Antibody substitutions against a PH domain-containing protein

The target is a PH domain-containing protein from the Terrabacteria group, possibly a single domain of it: MKNVTKDERENWIINIENTASTISSQLGSAVVDGVFQRYGAHSVENLNPSDLPDVFSELYAIEADLR

The starting antibody Fv, with its heavy chain (HC) and light chain (LC) each numbered sequentially: VH: EVKLEESGGGLVQPGGSMKLSCAASGFTFSLYYMDWVRQSPEKGLEWVAEITYRLKGYATNYAESVKGRFTISRDDSRSVVYLQMNNLKPEDTGIYYCTGLLSMYWGQGTTLTVSS VL: DIVLTQSPASLAVSLGQRATISCRASESLLSGNFEYLNWFQQKAGQPPKFLIYAAFIRASGVPARFSGSGSGTDFSLIIHPVEEDDTAVYFCQQIVKPPYTFGGGTKLEIK

Modelled complex:
């Protein structure tokens, strides 16, 4: 299991929150909630730090499709 | 674990038709665009088609070289994406990959050979 | 269509050294906050393996010796230190707009 530093964790969370906000405003919060639920979480704070990169990549893909 | 598995390739004569399928699992299929990408020695990697999801009206987009001949579709209840290929040409020969999440996930590919 | 030109076409690098692979785009890949460039690794007989997205963000499970750099139209994939397992063809791809085009590939060999 890779360890995520405190600074890396905070950067991932900021990126996830920004991306999730964009998705929620255009597609509704249920889409973001669905991604988190696949990782066993109800919010970004509930995510295992080791899952943060994967969660971001999924949200990034959804946001990129909104362009 | 995301899995994409293509099927339906084979040998077909020029002018013929073929339908590819891609079974998906390990992600919420209905929330993502799905694509087909092909690979040949002559042309390398070439994006072929995309299909959006329900909220975007299942809109489709195609590479110019296949427009009018290929049709991408999806069945969200079965988590399958399809590629119907008509009026096939030798230049359509290659390995066809199903991809998702903007090329983050790839299947193993299925080979199409268009030859007399 | 956005054309991606990779160089060199092939590259031989000694074990433990640095490999640098270039991808040049015919127009900017910047859109909003992201450079929409992917990098892939493809070994013989396998599908492409997703390596880097947004020009420099490593996919999960990709070793830190892989890094991406660049902006606008000029991008690089850097592998340092190079290991035996890195023998492959490397591709860039833009996802700014359809058609989502790929570079021609760069073959990396370990001498």
């Amino acid at each position: 299991m890779k360890n995520v530093t405190k600074d890396e964790r905070e950067n991932w969370i900021i990126n996830i929150e920004n991306t999730a906000s964009t998705i929620s405003s255009q597609l509704g919060s249920a889409v973001v909630d669905g991604v988190f639920q696949r990782y066993g979480a109800h919010s970004v704070e509930n995510l295992n730090p080791s899952d943060l990169p994967d969660v971001f990549s999924e949200l990034y893909a959804i946001e990129a499709d909104l362009r | 674990e995301v899995k994409l598995e293509e099927s339906g390739g084979g040998l077909v004569q020029p002018g013929g038709s073929m339908k590819l399928s891609c079974a998906a699992s390990g992600f919420t299929f209905s929330l993502y665009y799905m694509d087909w990408v092909r690979q040949s020695p002559e042309k390398g990697l070439e994006w072929v088609a995309e299909i959006t999801y329900r909220l975007k009206g299942y809109a489709t987009n195609y590479a110019e070289s296949v427009k009018g001949r290929f049709t991408i579709s999806r069945d969200d209840s079965r988590s399958v994406v399809y590629l119907q290929m008509n009026n096939l040409k030798p230049e359509d020969t290659g390995i066809y990959y199903c991809t998702g999440l903007l090329s983050m996930y790839w299947g193993q590919g299925t080979t199409l050979t268009v030859s007399s | 269509d956005i054309v991606l030109t990779q160089s060199p076409a092939s590259l031989a690098v000694s074990l433990g050294q640095r490999a640098t692979i270039s991808c040049r785009a015919s127009e900017s890949l910047l859109s909003g906050n992201f450079e929409y460039l992917n990098w892939f690794q493809q070994k013989a007989g396998q599908p492409p393996k997703f390596l880097i997205y947004a020009a420099f963000i490593r996919a999960s499970g990709v070793p830190a010796r892989f890094s991406g750099s660049g902006s606008g139209t000029d991008f690089s994939l850097i592998i340092h230190p190079v290991e035996e397992d890195d023998t492959a063809v490397y591709f860039c791809q833009q996802i700014v707009k359809p058609p989502y085009t790929f570079g021609g590939g760069t073959k990396l060999e370990i001498k």

Every structure here, and every gain, loss or lack of change, is a computational estimate and not a measurement.

With the starting design as the reference, what is the effect of glutamine in place of HC Gly26, histidine in place of HC Tyr32 and serine in place of LC Tyr36?

Prediction: The modelled interaction gets weaker, and the reference stays. In the reference, the HC Gly26 backbone hydrogen-bonds to target Arg38, HC Tyr32 hydrogen-bonds to target Glu58 and rests on Ile62, and LC Tyr36 lies against target Tyr60, Ala64 and Arg67. Serine is probably too small to cover that last patch, but the new complex cannot be placed reliably, so the cause is uncertain.

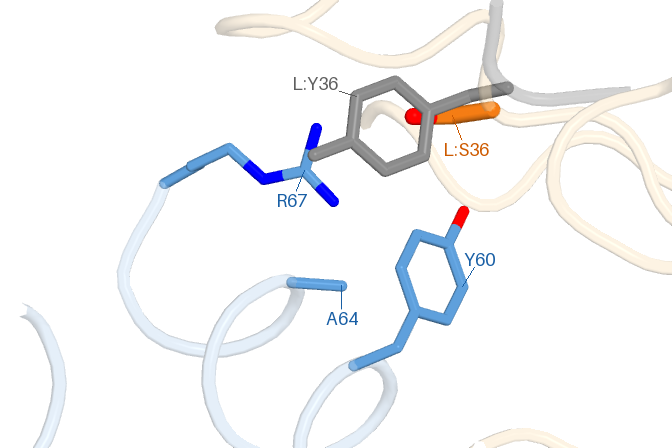
Serine in place of LC Tyr36 near target Tyr60, Ala64 and Arg67, with the old side chain gray, the new one orange and the target's residues blue. These views use one predicted model apiece and draw its polar contacts as dashes; the text counts only contacts that most of the models share.

What happens with arginine in place of LC Tyr53, valine in place of LC Ile57 and tryptophan in place of LC Val96?

Prediction: This design is predicted to bind far more weakly and is set aside. LC Tyr53, a framework residue, normally covers target Phe56, Ser57 and Tyr60. LC Ile57 grazes target Trp12 and Phe56, and the LC Val96 backbone bonds to target Arg67. A flexible, charged arginine may replace the ring poorly, though without a dependable model no single substitution can be blamed.

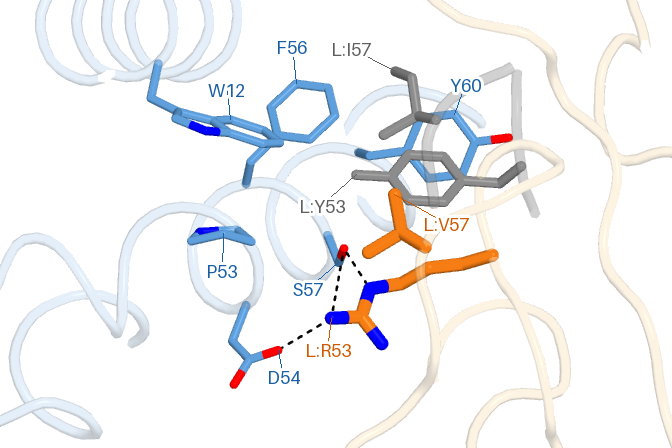
Arginine in place of LC Tyr53 and valine in place of LC Ile57, near target Trp12, Phe56, Ser57 and Tyr60.

What does arginine in place of LC Asn33 do?

Prediction: The modelled interaction gets stronger, and this design becomes the reference. The asparagine, in CDR-L1, has no steady partner. Arginine forms a salt bridge with target Glu63 and a hydrogen bond to Thr19, while HC Tyr32 adds packing against target Glu58. The likely benefit is a long, positive side chain reaching an acidic group that asparagine leaves unused.

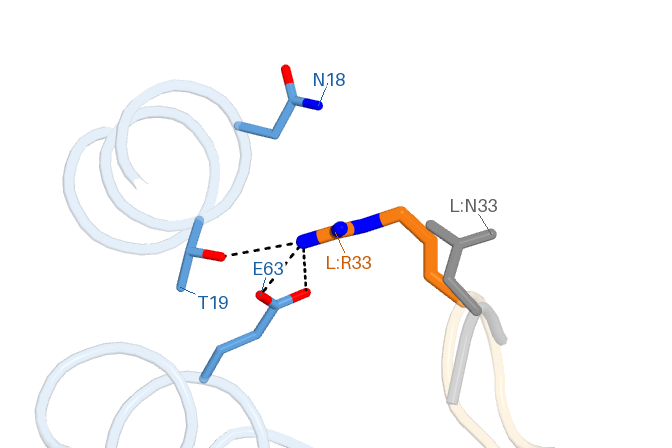
Arginine in place of LC Asn33, with target Asn18, Thr19 and Glu63.

How does the antibody fare with histidine in place of HC Tyr32, glycine in place of HC Tyr33 and proline in place of HC Tyr53?

Prediction: It is predicted to bind more tightly, and all three substitutions join the reference. HC His32 keeps target Ile62 but gives up the tyrosine's contacts with Glu58 and Ala61. HC Tyr33 had leaned on target Asp65 and bonded to its backbone, whereas glycine bonds to Asp65 through its own backbone. HC Pro53 also meets Asp65, which the tyrosine only brushed.

Nearby in CDR-H2, HC Leu55 gains target Leu27, and HC Lys56 packs against target Asp65 while moving its hydrogen bond from that residue's backbone to that of Leu66. Smaller residues may let these loops settle closer, but the credit belongs to the set.

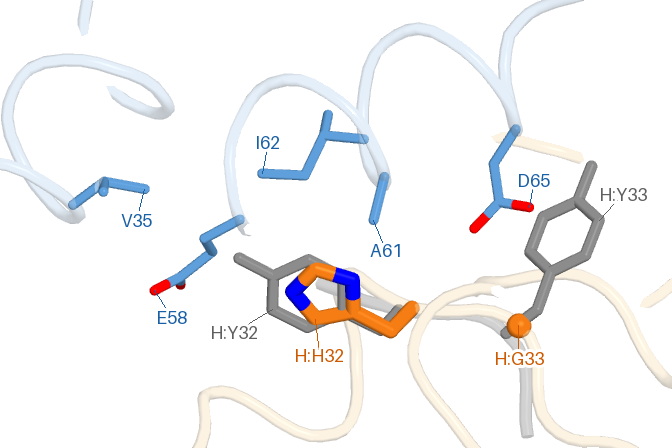
Histidine in place of HC Tyr32 and glycine in place of HC Tyr33, near target Glu58, Ala61, Ile62 and Asp65.

What follows from leucine in place of LC Tyr53 and valine in place of LC Ile95?

Prediction: Weaker binding is expected, so neither is kept. Leucine retains target Tyr60 but loses Phe56 and Ser57, and the hydrogen bond from LC Ser60 to target Asp54 disappears. LC Val95 preserves the backbone bond to target Arg67. Suspicion therefore falls on LC position 53, where a broad ring seems to span more of the target helix than leucine can.

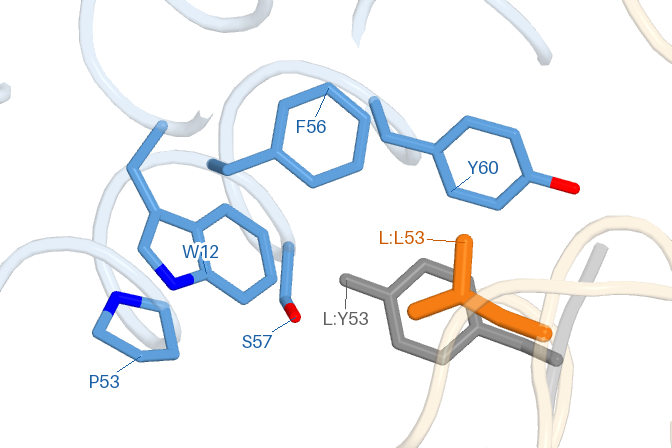
Leucine in place of LC Tyr53, with target Phe56, Ser57 and Tyr60.

What about aspartate in place of LC Ser31?

Prediction: Modelled binding is about the same, and the reference stands. Serine hardly reaches target Arg67, while aspartate forms a salt bridge with it. Elsewhere, HC Lys56 loses its packing against target Asp65. Charged groups must shed water to pair, which may cancel the benefit of the bridge.

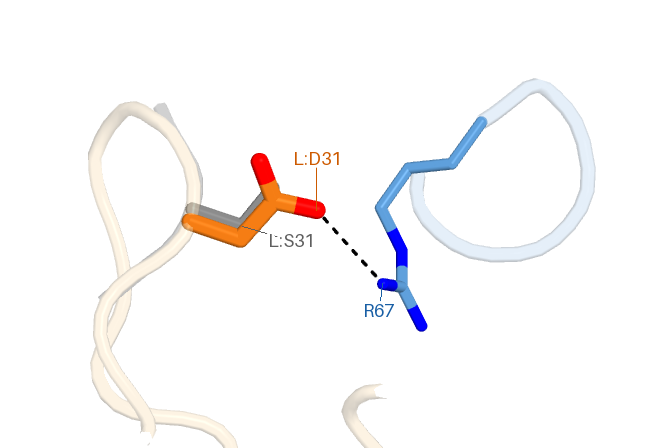
Aspartate in place of LC Ser31, with target Arg67.

What results from leucine in place of LC Arg33 and lysine in place of LC Tyr36?

Prediction: The modelled interaction gets weaker, and the pair is dropped. LC Leu33 touches target Asn18, Thr19 and Glu63, with a backbone bond to the last, but cannot make arginine's salt bridge. LC Lys36 takes over that bridge and keeps target Tyr60 and Ala64, losing Arg67.

The heavy chain shifts too. HC His32 gains a bond to target Glu58 and HC Lys56 one to the Asp65 backbone, but CDR-H2 loses packing against target Leu27 and Asp65, and HC Glu50 comes close to the like-charged Asp65. A bridge to Glu63 apparently does not make up for these other changes.

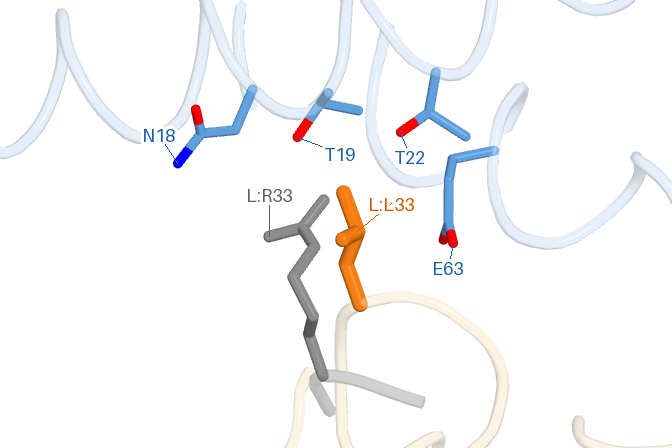
Leucine in place of LC Arg33, with target Asn18, Thr19, Thr22 and Glu63.

How do glutamine in place of HC Leu102 and arginine in place of LC Ile95 affect binding?

Prediction: The design is predicted to bind more tightly and takes over as the reference. In CDR-H3, glutamine keeps leucine's contacts with target Ala61 and Ala64, gives up Tyr60 and adds a hydrogen bond to Asp65. LC Arg95 makes the same backbone bond to target Arg67 as isoleucine. LC Ser31 also bonds to Arg67 now, while HC Lys56 loses packing against target Asp65. Glutamine plausibly suits a spot where small nonpolar residues border an acid, though neither substitution is tested alone.

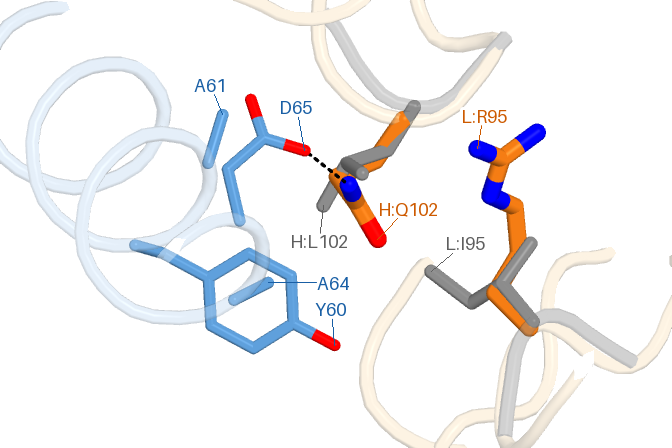
Glutamine in place of HC Leu102 and arginine in place of LC Ile95, with target Tyr60, Ala61, Ala64 and Asp65.

What is the outcome with tyrosine in place of LC Phe34 and serine in place of LC Phe56?

Prediction: The modelled interaction holds roughly steady, and neither is adopted. Tyrosine keeps the ring against target Phe56 and Tyr60 and adds a hydrogen bond to Thr19. LC Arg33 gains bonds to target Thr22 and the Asn18 backbone. LC position 56, in CDR-L2, has no lasting contact with either side chain. The new bonds may merely replace bonds to water.

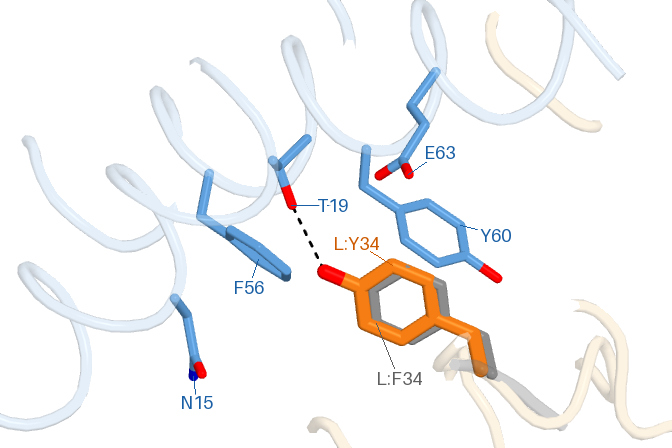
Tyrosine in place of LC Phe34, with target Thr19, Phe56 and Tyr60.

In the current reference, what does aspartate in place of LC Ser31 do?

Prediction: Binding is again predicted to be about level, so serine stays. It already hydrogen-bonds to target Arg67. Aspartate offers packing and a salt bridge instead, seemingly an even exchange.

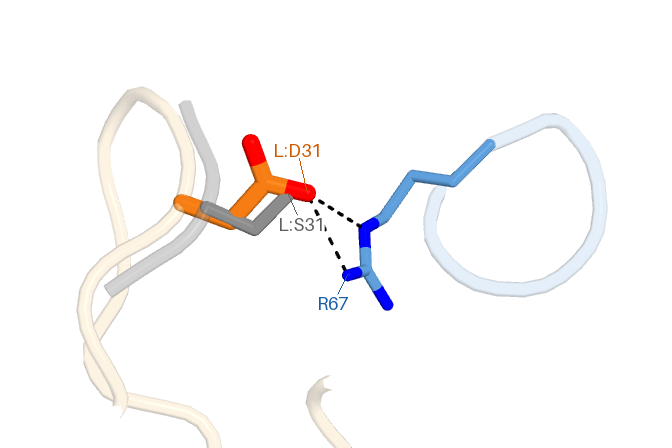
Aspartate in place of LC Ser31, beside target Arg67.

What comes of proline in place of HC Leu31, leucine in place of LC Tyr36 and serine in place of LC Ile57?

Prediction: The modelled interaction gets much weaker, and the design is discarded. HC Pro31 keeps target Val31 and adds Ile62, and the HC Gly26 backbone bonds to target Arg38. However, LC Leu36 loses target Ala64 and only skims Tyr60 and Arg67, while LC Ser57 loses isoleucine's packing against target Trp12 and Phe56. LC Ser31 and Val96 release target Arg67, and LC Arg33 leaves target Asn18. The light chain's thinner coverage probably outweighs the heavy chain's gains.

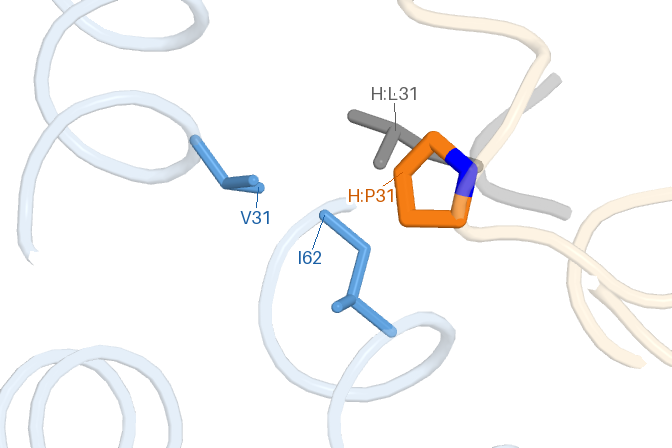
Proline in place of HC Leu31, with target Val31 and Ile62.

What is the effect of leucine in place of LC Ala54?

Prediction: This design is predicted to bind more weakly, so alanine remains. Leucine, in CDR-L2, reaches target Phe56 as well as alanine's partner Tyr60, and HC Gln102 picks up Tyr60. Yet LC Phe34 loses target Tyr60, LC Tyr36 loses target Ala64, and LC Ser31 loses its bond to target Arg67. The extra bulk appears to crowd out neighbouring contacts.

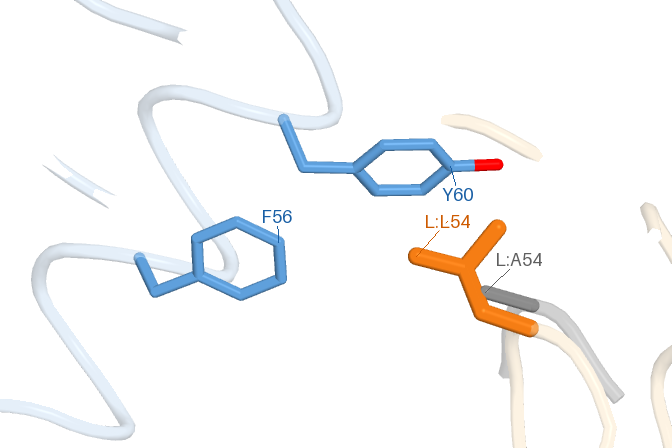
Leucine in place of LC Ala54, with target Phe56 and Tyr60.

What does tyrosine in place of LC Phe34 do by itself?

Prediction: There is little change in modelled binding, and the reference is retained. The ring still meets target Phe56 and Tyr60, the hydroxyl bonds to Thr19, and LC Arg33 reaches target Thr22. The similar result with serine in place of LC Phe56 suggests that the serine was neutral too.

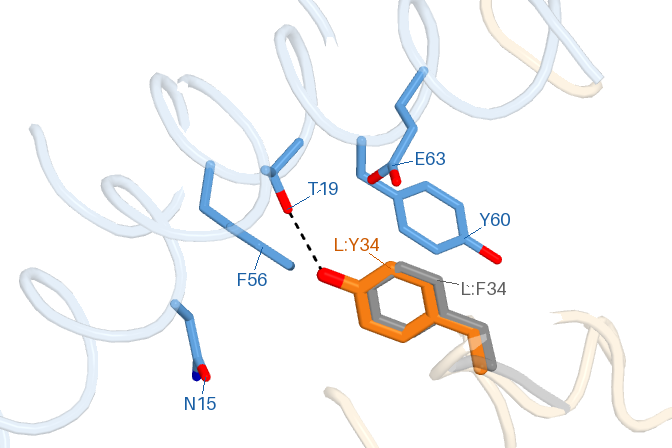
Tyrosine in place of LC Phe34, beside target Thr19, Phe56 and Tyr60.

What happens with glutamate in place of HC Leu101, tyrosine in place of HC Met104 and isoleucine in place of LC Phe34?

Prediction: Far weaker binding is expected, and none is carried forward. HC Glu101 keeps target Ala61 but brings a negative charge against Glu58. HC Tyr104 keeps target Ser57 and loses methionine's contact with Tyr60, while LC Ile34 keeps target Tyr60 and loses Phe56. Other light-chain contacts with target Asn18 and Ala64 go, and LC Tyr36 replaces LC Ser31 in bonding to target Arg67. HC His32 and Lys56 gain some packing. Repulsion and poorer coverage of the aromatic residues could both contribute.

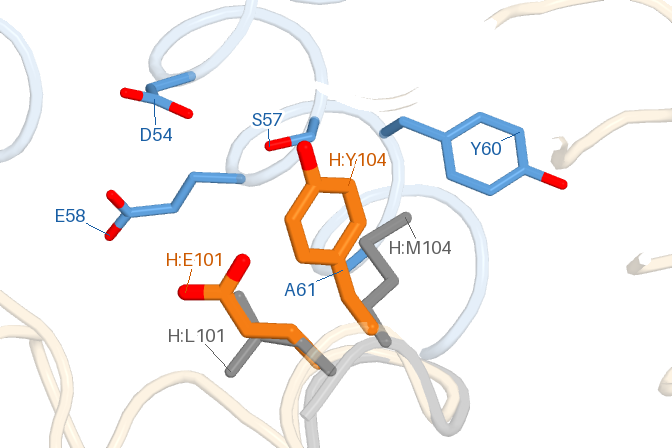
Glutamate in place of HC Leu101 and tyrosine in place of HC Met104, near target Ser57, Glu58, Tyr60 and Ala61.

How does the design respond to histidine in place of HC Phe27 and tyrosine in place of LC Phe34?

Prediction: The modelled interaction is essentially unchanged, as is the reference. Neither residue at HC position 27, in CDR-H1, engages the target steadily. LC Tyr34 repeats its ring packing and its bond to target Thr19, and LC Arg33 again reaches target Thr22.

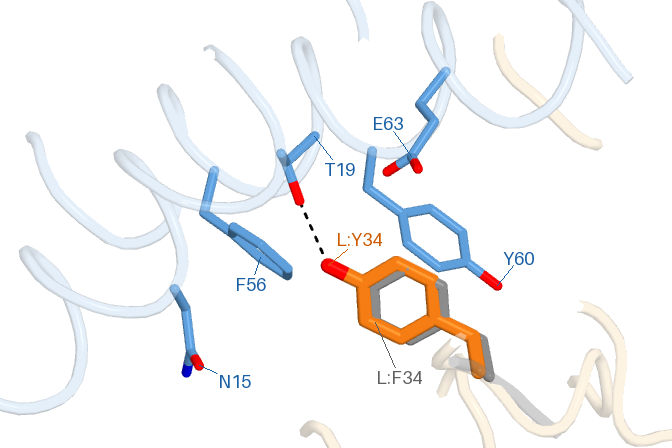
Tyrosine in place of LC Phe34, near target Thr19, Phe56 and Tyr60.

What about alanine in place of LC Val96?

Prediction: The design is expected to bind about as well, and valine is kept. This CDR-L3 position holds target Arg67 through its backbone, which alanine supplies equally well.

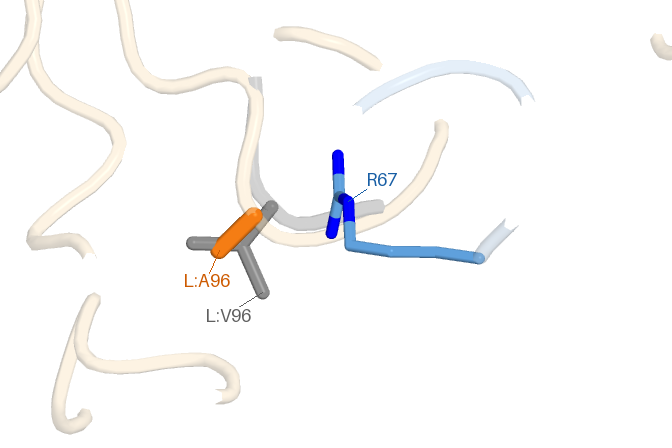
Alanine in place of LC Val96, with target Arg67.

What follows from tyrosine in place of LC Phe34 and leucine in place of LC Arg95?

Prediction: Modelled binding stays level, and the reference holds. LC Tyr34 and Arg33 add their usual bonds to target Thr19 and Thr22. LC Leu95 keeps the backbone bond to target Arg67, although LC Ser31 loses its own bond there. Since LC Tyr34 alone is neutral, the charge at LC position 95 seems dispensable, which points indirectly to HC Gln102 as the source of the gain it shared with LC Arg95.

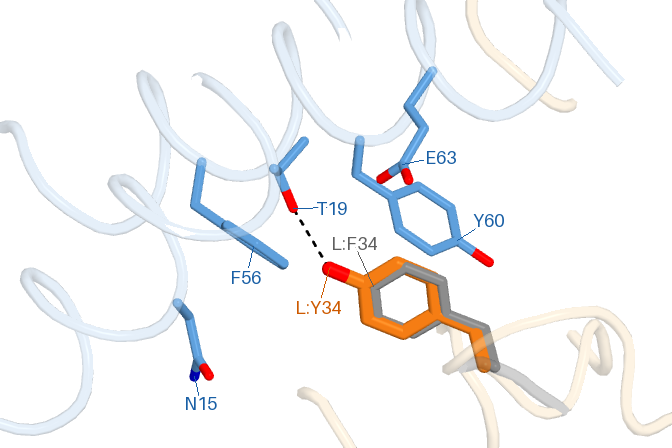
Tyrosine in place of LC Phe34, shown with target Thr19, Phe56 and Tyr60.

What does lysine in place of HC Gly26 do?

Prediction: No appreciable change in binding is predicted, and glycine stays. In this reference the glycine has no steady target contact, and lysine finds none either, so its charge presumably has nothing to act on.

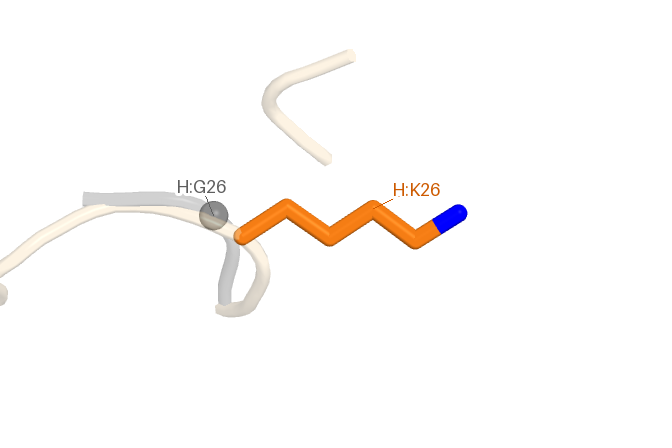
Lysine in place of HC Gly26, with no target residue close enough to be drawn.

The best design overall carries HC His32, Gly33, Pro53 and Gln102, together with LC Arg33 and Arg95. It is predicted to bind far more tightly than the starting antibody, with a confidently modelled interface.

Its sequence is: VH: EVKLEESGGGLVQPGGSMKLSCAASGFTFSLHGMDWVRQSPEKGLEWVAEITPRLKGYATNYAESVKGRFTISRDDSRSVVYLQMNNLKPEDTGIYYCTGLQSMYWGQGTTLTVSS VL: DIVLTQSPASLAVSLGQRATISCRASESLLSGRFEYLNWFQQKAGQPPKFLIYAAFIRASGVPARFSGSGSGTDFSLIIHPVEEDDTAVYFCQQRVKPPYTFGGGTKLEIK

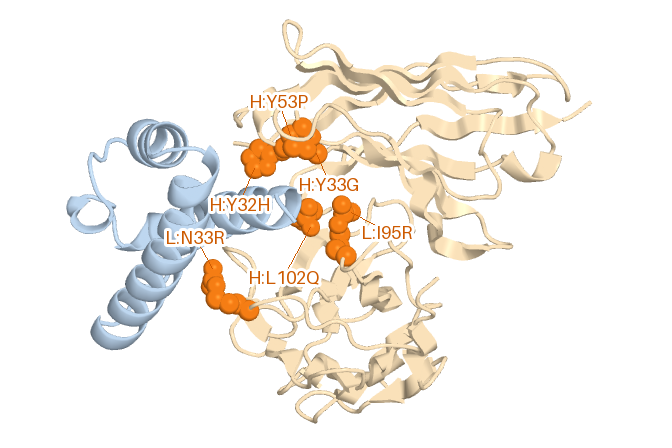
The whole final complex, with the target pale blue, the antibody pale orange and the side chains that differ from the start as orange spheres.

The predictions favor a binder that covers target Phe56, Ser57, Tyr60 and Ala64 with aromatic rings at LC positions 34, 36 and 53, supported by a small LC Ala54 and by nonpolar LC Ile57 and HC Met104. They also favor arginine at LC position 33 to pair with target Glu63. Around target Asp65, they prefer the compact combination of HC His32, Gly33 and Pro53, and probably a hydrogen bond from HC Gln102. Target Arg67 is held partly by the backbone of LC positions 95 and 96, where some side-chain variation is tolerated.

The predictions argue against added bulk at LC position 54. Less directly, since those substitutions come in groups, they also argue against removing the light-chain rings or placing an acid at HC position 101 beside target Glu58. Extra polar contacts from LC positions 31 and 34 bring no clear predicted gain, so a new contact is best judged by what it replaces and what it does to its neighbours.